# Mutating a minibinder against a Paenibacillus DUF4367 protein

The target is a DUF4367 domain-containing protein from Paenibacillus.

Target sequence: MICILLAFTVHPVVHAEPVHDKKPEVGYGYDAPLRIKKPIHPEVPKSWRLETKKFENSILLAYFDSDDNDLIMTIFEENRRSMVPVAQSEQTVINNTTYSFYPWKSKQRGWVLRWVKGDVYFEMSSFTLNVDEMITIAETITKQVKE

Starting binder sequence: MDEEEEEEIRELKRRIINRVLALGVFLERALSQPDATEEKKEKARKRFLDILEDLVEFYPEYEPLKEEVKKAKIEDLKDLVKIVIKRVAKLRDQ

A model of the two together, with the target as the first chain:
């Protein structure tokens, strides 16, 4: 309920429970070469099609619907970084992993889900999945990553 | 603007950049499929243009590239999208 009301207000009071309270400098940490060498694949329906794109500091996984070829979900995988607090964000903790999520924008119905496991920062986005579906998929990645 | 607002703005910019990259890959894929209809290619272009409008609010120097994407013929669009993706990816690296 509060999430719906917070989507109504672009800049509500911050109430995120940060995993880290350290304030990183801009450019520091994410200037470093990407430490992971291979993407970590979630368990997803077999009908979804995957495109992978490697950037200097991240890997993008993009999943498409096989029927209409529409974008279902993206995941960015990056070096571990502090999660900057986001207004309107909520958190849930599952098996000692904190999943932080917030709506994309009020005019678009979509979610951003962020979490950290070991040395990897993950950012998942979707216009079509709900948060419970996104967290379920995220858990299949988290279980593959060592502390 | 206080420090909390600055951090929220930086995070919003980062989300927009990531969305541009994701929708750029989507458009690039649509343009690369031999069976894709013109209708599907134009739908993918429209989504890309919508997020580029958000990008330009924070990075007005990208307005000319957005207009090139809007005006380009489908046959020229793939190379243009690759250029946009490459430039926007560097915003994340800074």
């Amino acid at each position: 309920m509060i999430c719906i009301l917070l989507a109504f207000t672009v800049h509500p009071v911050v109430h995120a429970e940060p995993v880290h309270d350290k304030k990183p400098e801009v450019g520091y940490g994410y200037d470093a070469p990407l430490r992971i060498k291979k993407p970590i694949h979630p368990e997803v329906p077999k009908s979804w099609r995957l495109e992978t794109k490697k950037f200097e500091n991240s890997i993008l996984l993009a999943y498409f619907d096989s029927d209409d070829n529409d974008l279902i979900m993206t995941i960015f995988e990056e070096n571990r970084r502090s999660m900057v607090p986001v207004a309107q964000s909520e958190q849930t903790v599952i098996n000692n992993t904190t999943y932080s999520f917030y709506p994309w924008k009020s005019k678009q119905r979509g979610w951003v889900l962020r979490w950290v496991k070991g040395d990897v920062y993950f950012e998942m986005s979707s216009f079509t999945l709900n948060v419970d579906e996104m967290i379920t998929i995220a858990e299949t990645i988290t279980k593959q990553v060592k502390e | 603007m206080d420090e909390e607002e600055e951090e929220e703005i930086r995070e919003l910019k980062r989300r927009i950049i990531n969305r541009v990259l994701a929708l750029g890959v989507f458009l690039e894929r649509a343009l690369s499929q031999p069976d894709a209809t013109e209708e599907k290619k134009e739908k993918a272009r429209k989504r890309f243009l919508d997020i580029l409008e958000d990008l330009v609010e924070f990075y007005p120097e990208y307005e000319p590239l957005k207009e090139e994407v809007k005006k380009a013929k489908i046959e020229d669009l793939k190379d243009l999208v690759k250029i946009v993706i490459k430039r926007v990816a560097k915003l994340r690296d800074q």

Nothing here is measured; every structure and outcome is a computed prediction.

## 1. E11F, R14Y, K43M and R47W

Binder E11 forms a salt bridge with target R114, R14 with target E78 and E123, and R47 with target D70, which binder K43 grazes. In which direction do E11F, R14Y, K43M and R47W together push predicted binding?

Result: Sharply downward, so the starting design remains the baseline, the best so far. The binder moves, with F11 and Y14 meeting target Y30 and W47 meeting target F127. These aromatic contacts probably cannot replace the lost salt bridges, though no mutation is isolated.

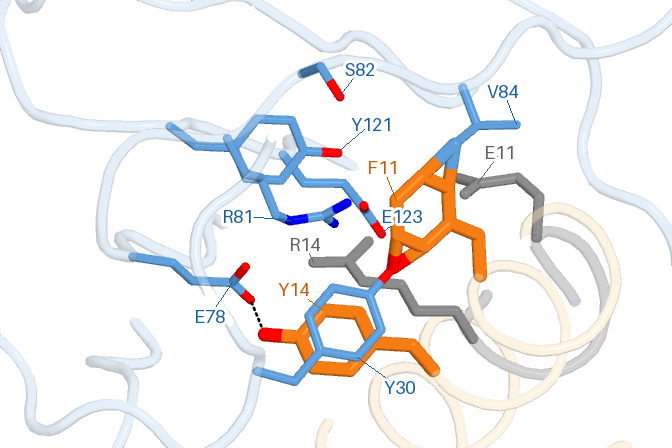
R14Y and E11F near target Y30, E78, R81 and V84, with old side chains gray, new ones orange and target residues blue. The close-ups each come from a single predicted structure, whose polar contacts are dashed; the text goes by what most predictions agree on, which may be fewer bonds.

## 2. L21I, A22F, R29Q and R92T

Binder L21 rests on target F55 and F76, and A22 on target T74, while R29 and R92 pair with target E51 and E78, respectively. Would L21I, A22F, R29Q and R92T hurt the binder's modelled grip?

Result: Yes, severely, and the baseline stands. The binder can no longer be placed reliably, so its new contacts are unknown. Crowding at position 22 and the loss of charge pairs are plausible causes.

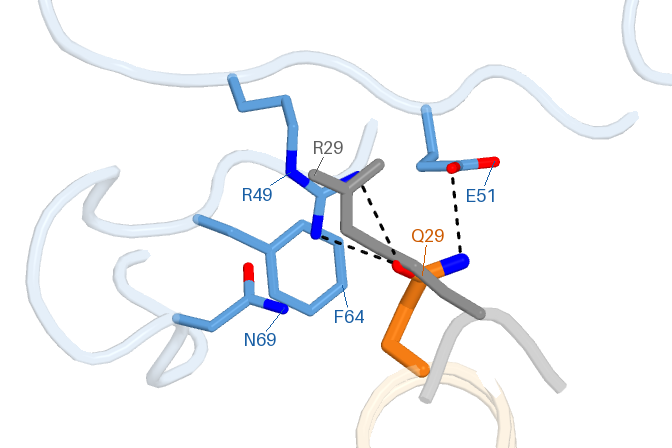
R29Q with target R49, E51, F64 and N69.

## 3. D93E

Binder D93, on helix 4, hydrogen-bonds to target N57 and lies near the negatively charged target E56. If we make D93E, do we lose predicted affinity?

Result: No, it holds, and D93 stays. The longer glutamate trades the hydrogen bond for contact with target E56 but keeps the unfavorable charge pairing, perhaps an even exchange.

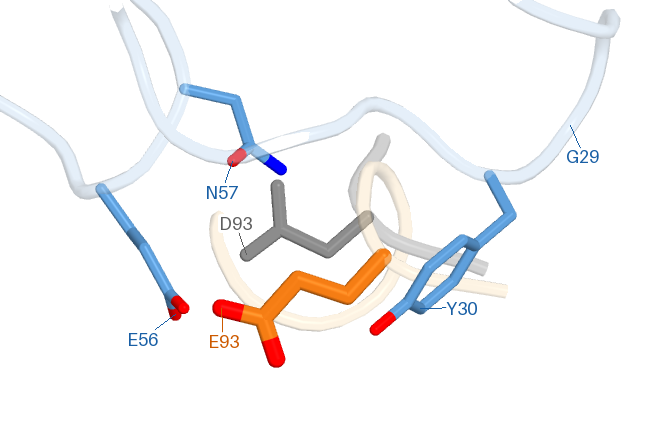
D93E beside target E56 and N57.

## 4. R19K, L21Y, E28L and K43D

Binder R19 touches target W104 and F127, and L21 touches target F55 and F76. Binder E28 pairs with target K53, and K43 brushes target D70. How do R19K, L21Y, E28L and K43D change computed affinity?

Result: They probably lower it greatly, and none is kept. No trustworthy complex emerges. Tyrosine may be too bulky at position 21, or the charge changes may be costly, but this design cannot separate them.

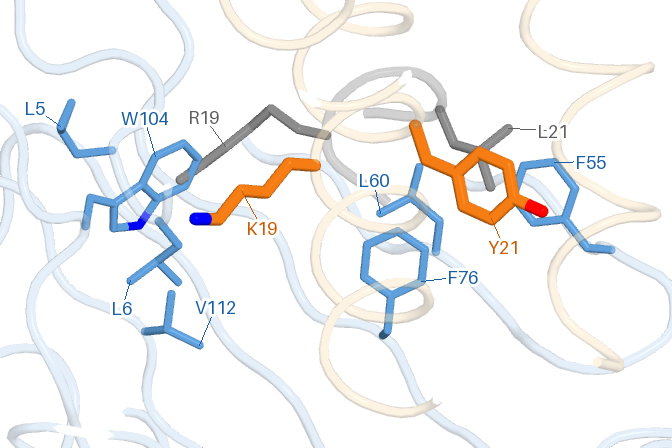
R19K and L21Y with target F55, L60, F76 and W104.

## 5. R15E

Binder R15, on helix 1, lies against target Y102 and W104. True or false: R15E strengthens predicted binding.

Result: True, and this becomes the baseline. The binder resettles, with E15 hydrogen-bonding to target Y102 and forming a salt bridge with target R114. An acid likely suits that positive neighbor better than arginine does, despite the nearby target E123.

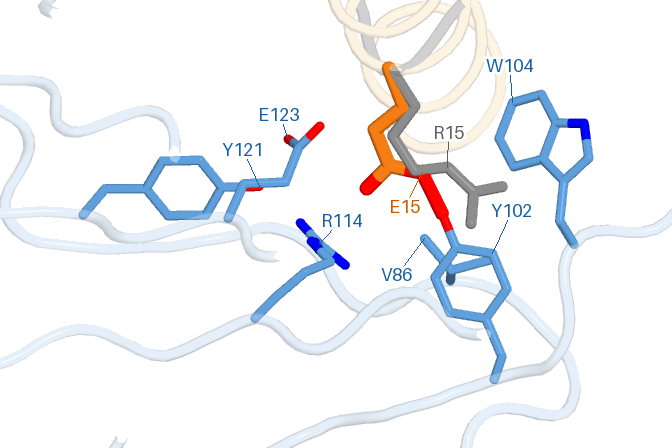
R15E near target Y102, W104, R114 and E123, with the old binder overlaid on the new pose.

## 6. E8K

Binder E8 only skims the target loop at V84, P85 and A87. In which direction does E8K push modelled binding?

Result: Nowhere much, so E8 stays. The binder shifts, but lysine also just skims target V84 and P85. With so little contact, charge probably matters little here.

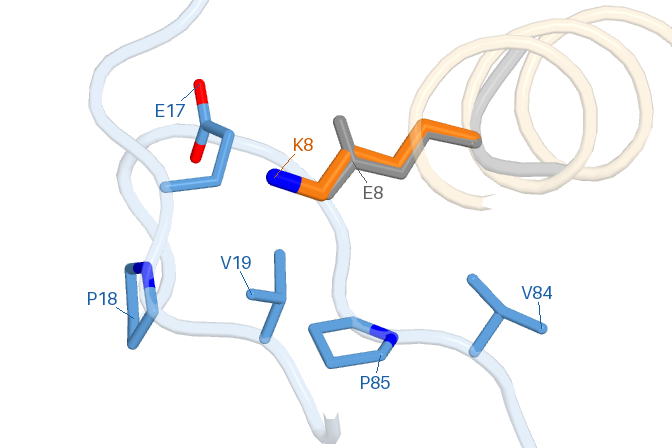
E8K near target V84 and P85, with the old binder overlaid on the new pose.

## 7. E61D

Binder E61, on helix 3, has no lasting contact with the target. Would E61D hurt the predicted grip?

Result: No, it should hold steady, and the baseline is unchanged. Although the binder repositions, D61 also stays clear of the interface, which likely explains the tolerance.

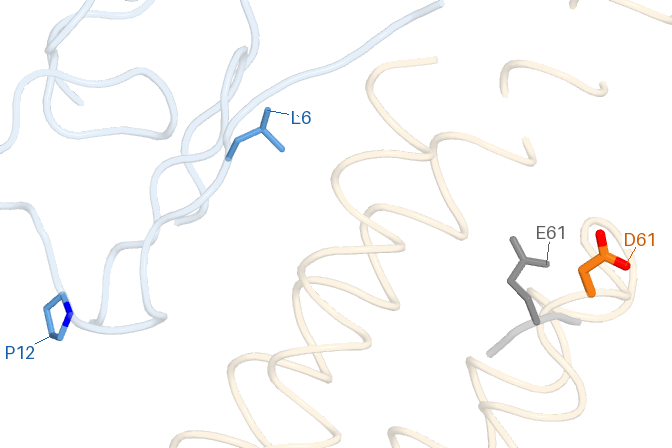
E61D with target L6 and P12.

## 8. F26L

Binder F26, on helix 1, sits against target F64, D70 and L71. If we make F26L, do we lose computed affinity?

Result: No, we gain it, and F26L joins R15E in the baseline. Leucine touches target E51, F64 and L71. As the binder readjusts, its E11 reaches target V86 and its R47 hydrogen-bonds to the backbone of target D68. The smaller hydrophobic side chain may let the helix seat better.

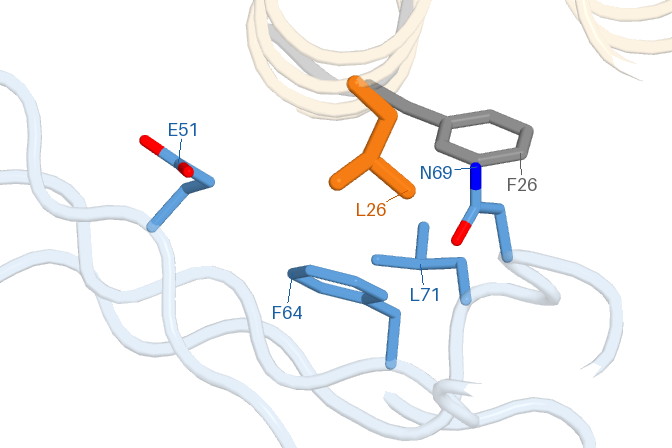
F26L among target E51, F64, N69 and L71, with the old binder overlaid on the new pose.

## 9. E6K, L12Q, R19Q and A89E

Binder E6 makes no consistent contact, while L12 touches target S106, R19 target F127, and A89 target F55. How do E6K, L12Q, R19Q and A89E change predicted affinity?

Result: They probably raise it, and all four enter the baseline. K6 remains uninvolved, and Q19 lies against target W104. Q12 hydrogen-bonds to the backbone of target K105. E89 does likewise with target E56, despite their shared charge, and still touches target F55. These bonds may anchor the loops, but no mutation can be credited alone.

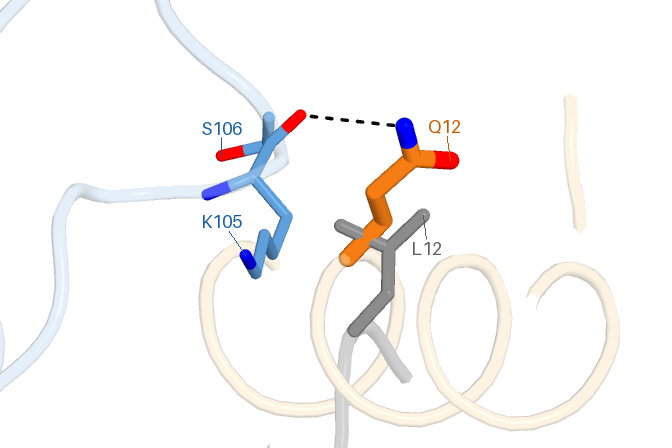
L12Q beside target K105 and S106.

## 10. E7D, R10L, N18M and L21I

Binder E7 and R10 hydrogen-bond to the target backbone at A87 and P85, respectively. Binder N18 bonds to target E123 and touches target F76, while L21 contacts target F55 and F76. True or false: E7D, R10L, N18M and L21I together strengthen modelled binding.

Result: False; it weakens greatly, and the baseline stands. D7 and L10 let go of the loop, M18 trades its hydrogen bond for nonpolar contacts, and I21 loses target F76. The binder shifts, and its Q12 leaves target K105. The combined loss of anchors may be responsible.

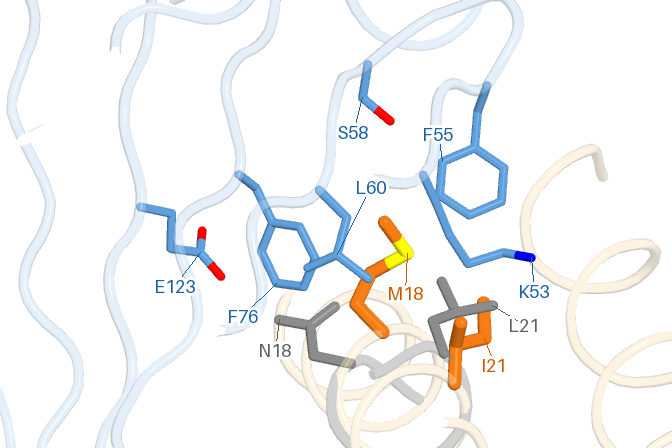
N18M and L21I with target K53, F55, L60, F76 and E123.

## 11. E11D

Binder E11 touches target V86 and K105, hydrogen-bonds to target Y102 and pairs with target R114. In which direction does E11D push computed binding?

Result: It stays about level, and E11 is retained. The shorter aspartate keeps only the contact with target V86. The contacts do not explain why this costs so little.

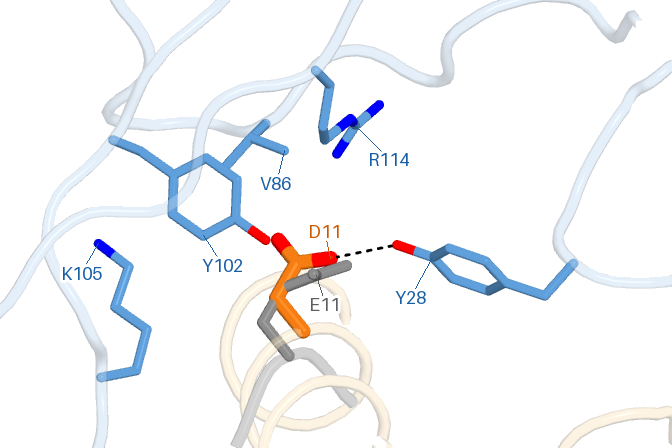
E11D near target V86, Y102, K105 and R114.

## 12. A22W

Binder A22, midway along the contact face of helix 1, touches target L71. Would A22W hurt the predicted grip?

Result: Yes, badly, so alanine stays. Tryptophan reaches target L71, T74, W104, S125 and F127, but the binder is displaced, and its R14, E15 and R47 lose contacts. The large ring probably props the helix out of position, consistent with the earlier design containing A22F.

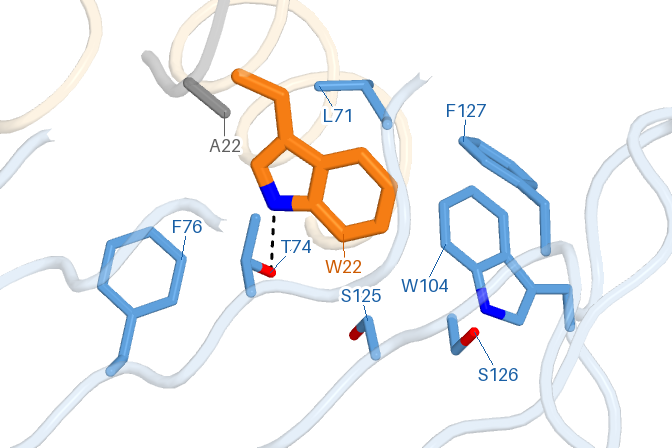
A22W among target L71, T74, W104, S125 and F127.

## 13. E7F, N18I, K40S and D93Y

Binder E7 holds target V86 and A87, and K40 grazes target N69. Binder N18 and D93 hydrogen-bond to target E123 and N57, respectively. If we make E7F, N18I, K40S and D93Y, do we lose modelled affinity?

Result: No, it is about the same, and the baseline is kept. In a shifted complex, F7 touches target V86, Y102 and K105, and I18 touches target T74 and F76. S40 is free, while Y93 bonds to target E78 and the N57 backbone. These gains may offset lost polar contacts, including binder E11's bridge to target R114.

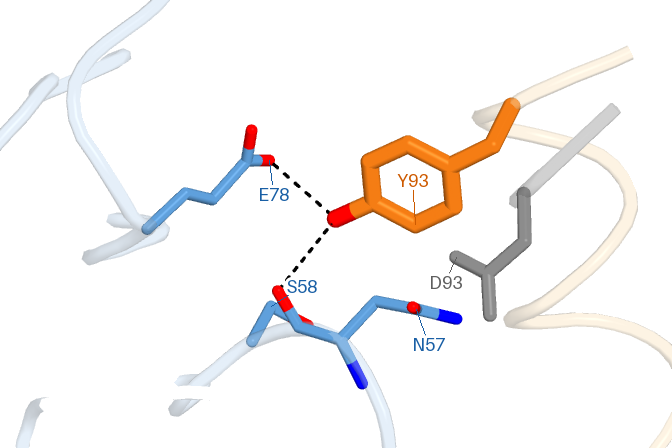
D93Y with target N57, S58 and E78.

## 14. L23R

Binder L23, on helix 1, leans against target L71. How does L23R change predicted affinity?

Result: It probably leaves it unchanged, and L23 stays. Arginine only brushes target L71 and F127, while binder K43 gains a salt bridge to target D68. Either the leucine contact is minor or gains elsewhere compensate.

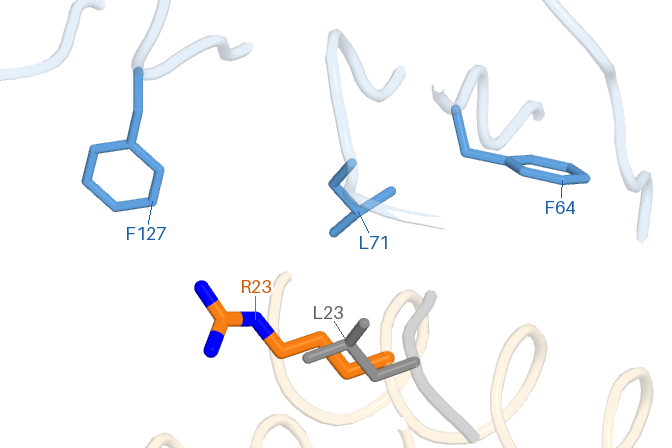
L23R near target F64, L71 and F127.

## 15. D54E

Binder D54, on helix 2, has no persistent target partner. True or false: D54E strengthens computed binding.

Result: False; it is essentially unchanged, and D54 stays. E54 reaches target K107 to form a salt bridge, but binder Q12 loses its bond to the target K105 backbone. The two effects may cancel.

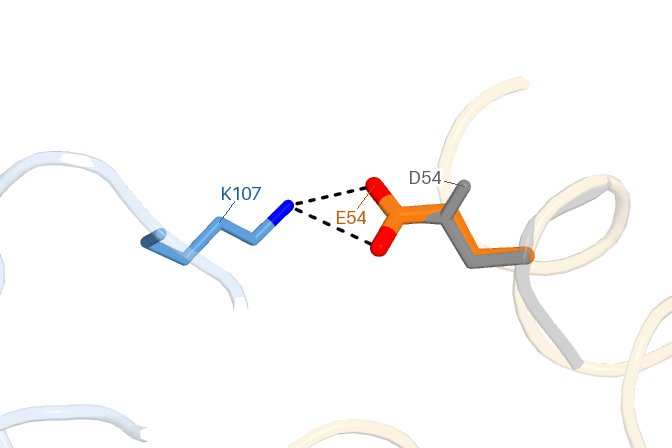
D54E with target K107.

## What does this target want from a binder?

The best design is design 9, carrying E6K, L12Q, R15E, R19Q, F26L and A89E. It is predicted to bind far better than the start, with a confidently modelled interface.

Final binder sequence: MDEEEKEEIREQKREIINQVLALGVLLERALSQPDATEEKKEKARKRFLDILEDLVEFYPEYEPLKEEVKKAKIEDLKDLVKIVIKRVEKLRDQ

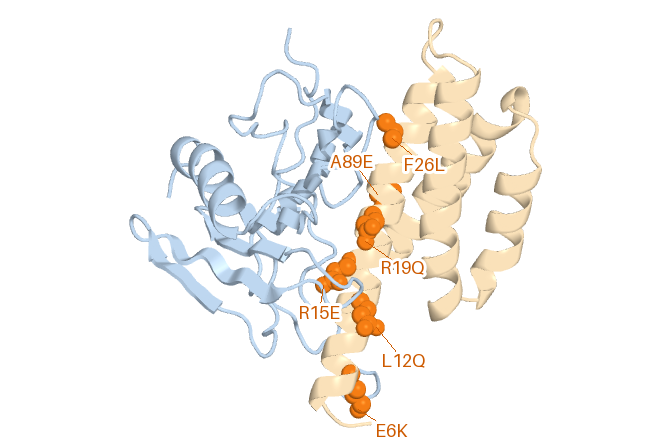
The final complex, with the target pale blue, the binder pale orange and the mutated side chains as orange spheres.

The predictions favor modest hydrophobic side chains along binder helix 1: L21 against target F55 and F76, a small A22 beside target L71, and leucine over phenylalanine at 26, against target F64. They also prefer glutamate to arginine at binder position 15, although in the final complex it touches target W104 and V112 while binder E11 pairs with target R114.

Around this core, the favored design keeps binder arginines facing target acids: R14 with E78 and E123, R29 with E51, R47 with D70, and R92 with E78. Polar binder residues at 7, 10, 12 and 89 hydrogen-bond to the backbone of target loops. Both sets of positions were changed only in groups, so their individual worth is uncertain.

The predictions argue against a bulky ring at binder position 22 and against removing many polar anchors together. The single mutations tried at binder positions 8, 11, 23, 54, 61 and 93 make little predicted difference.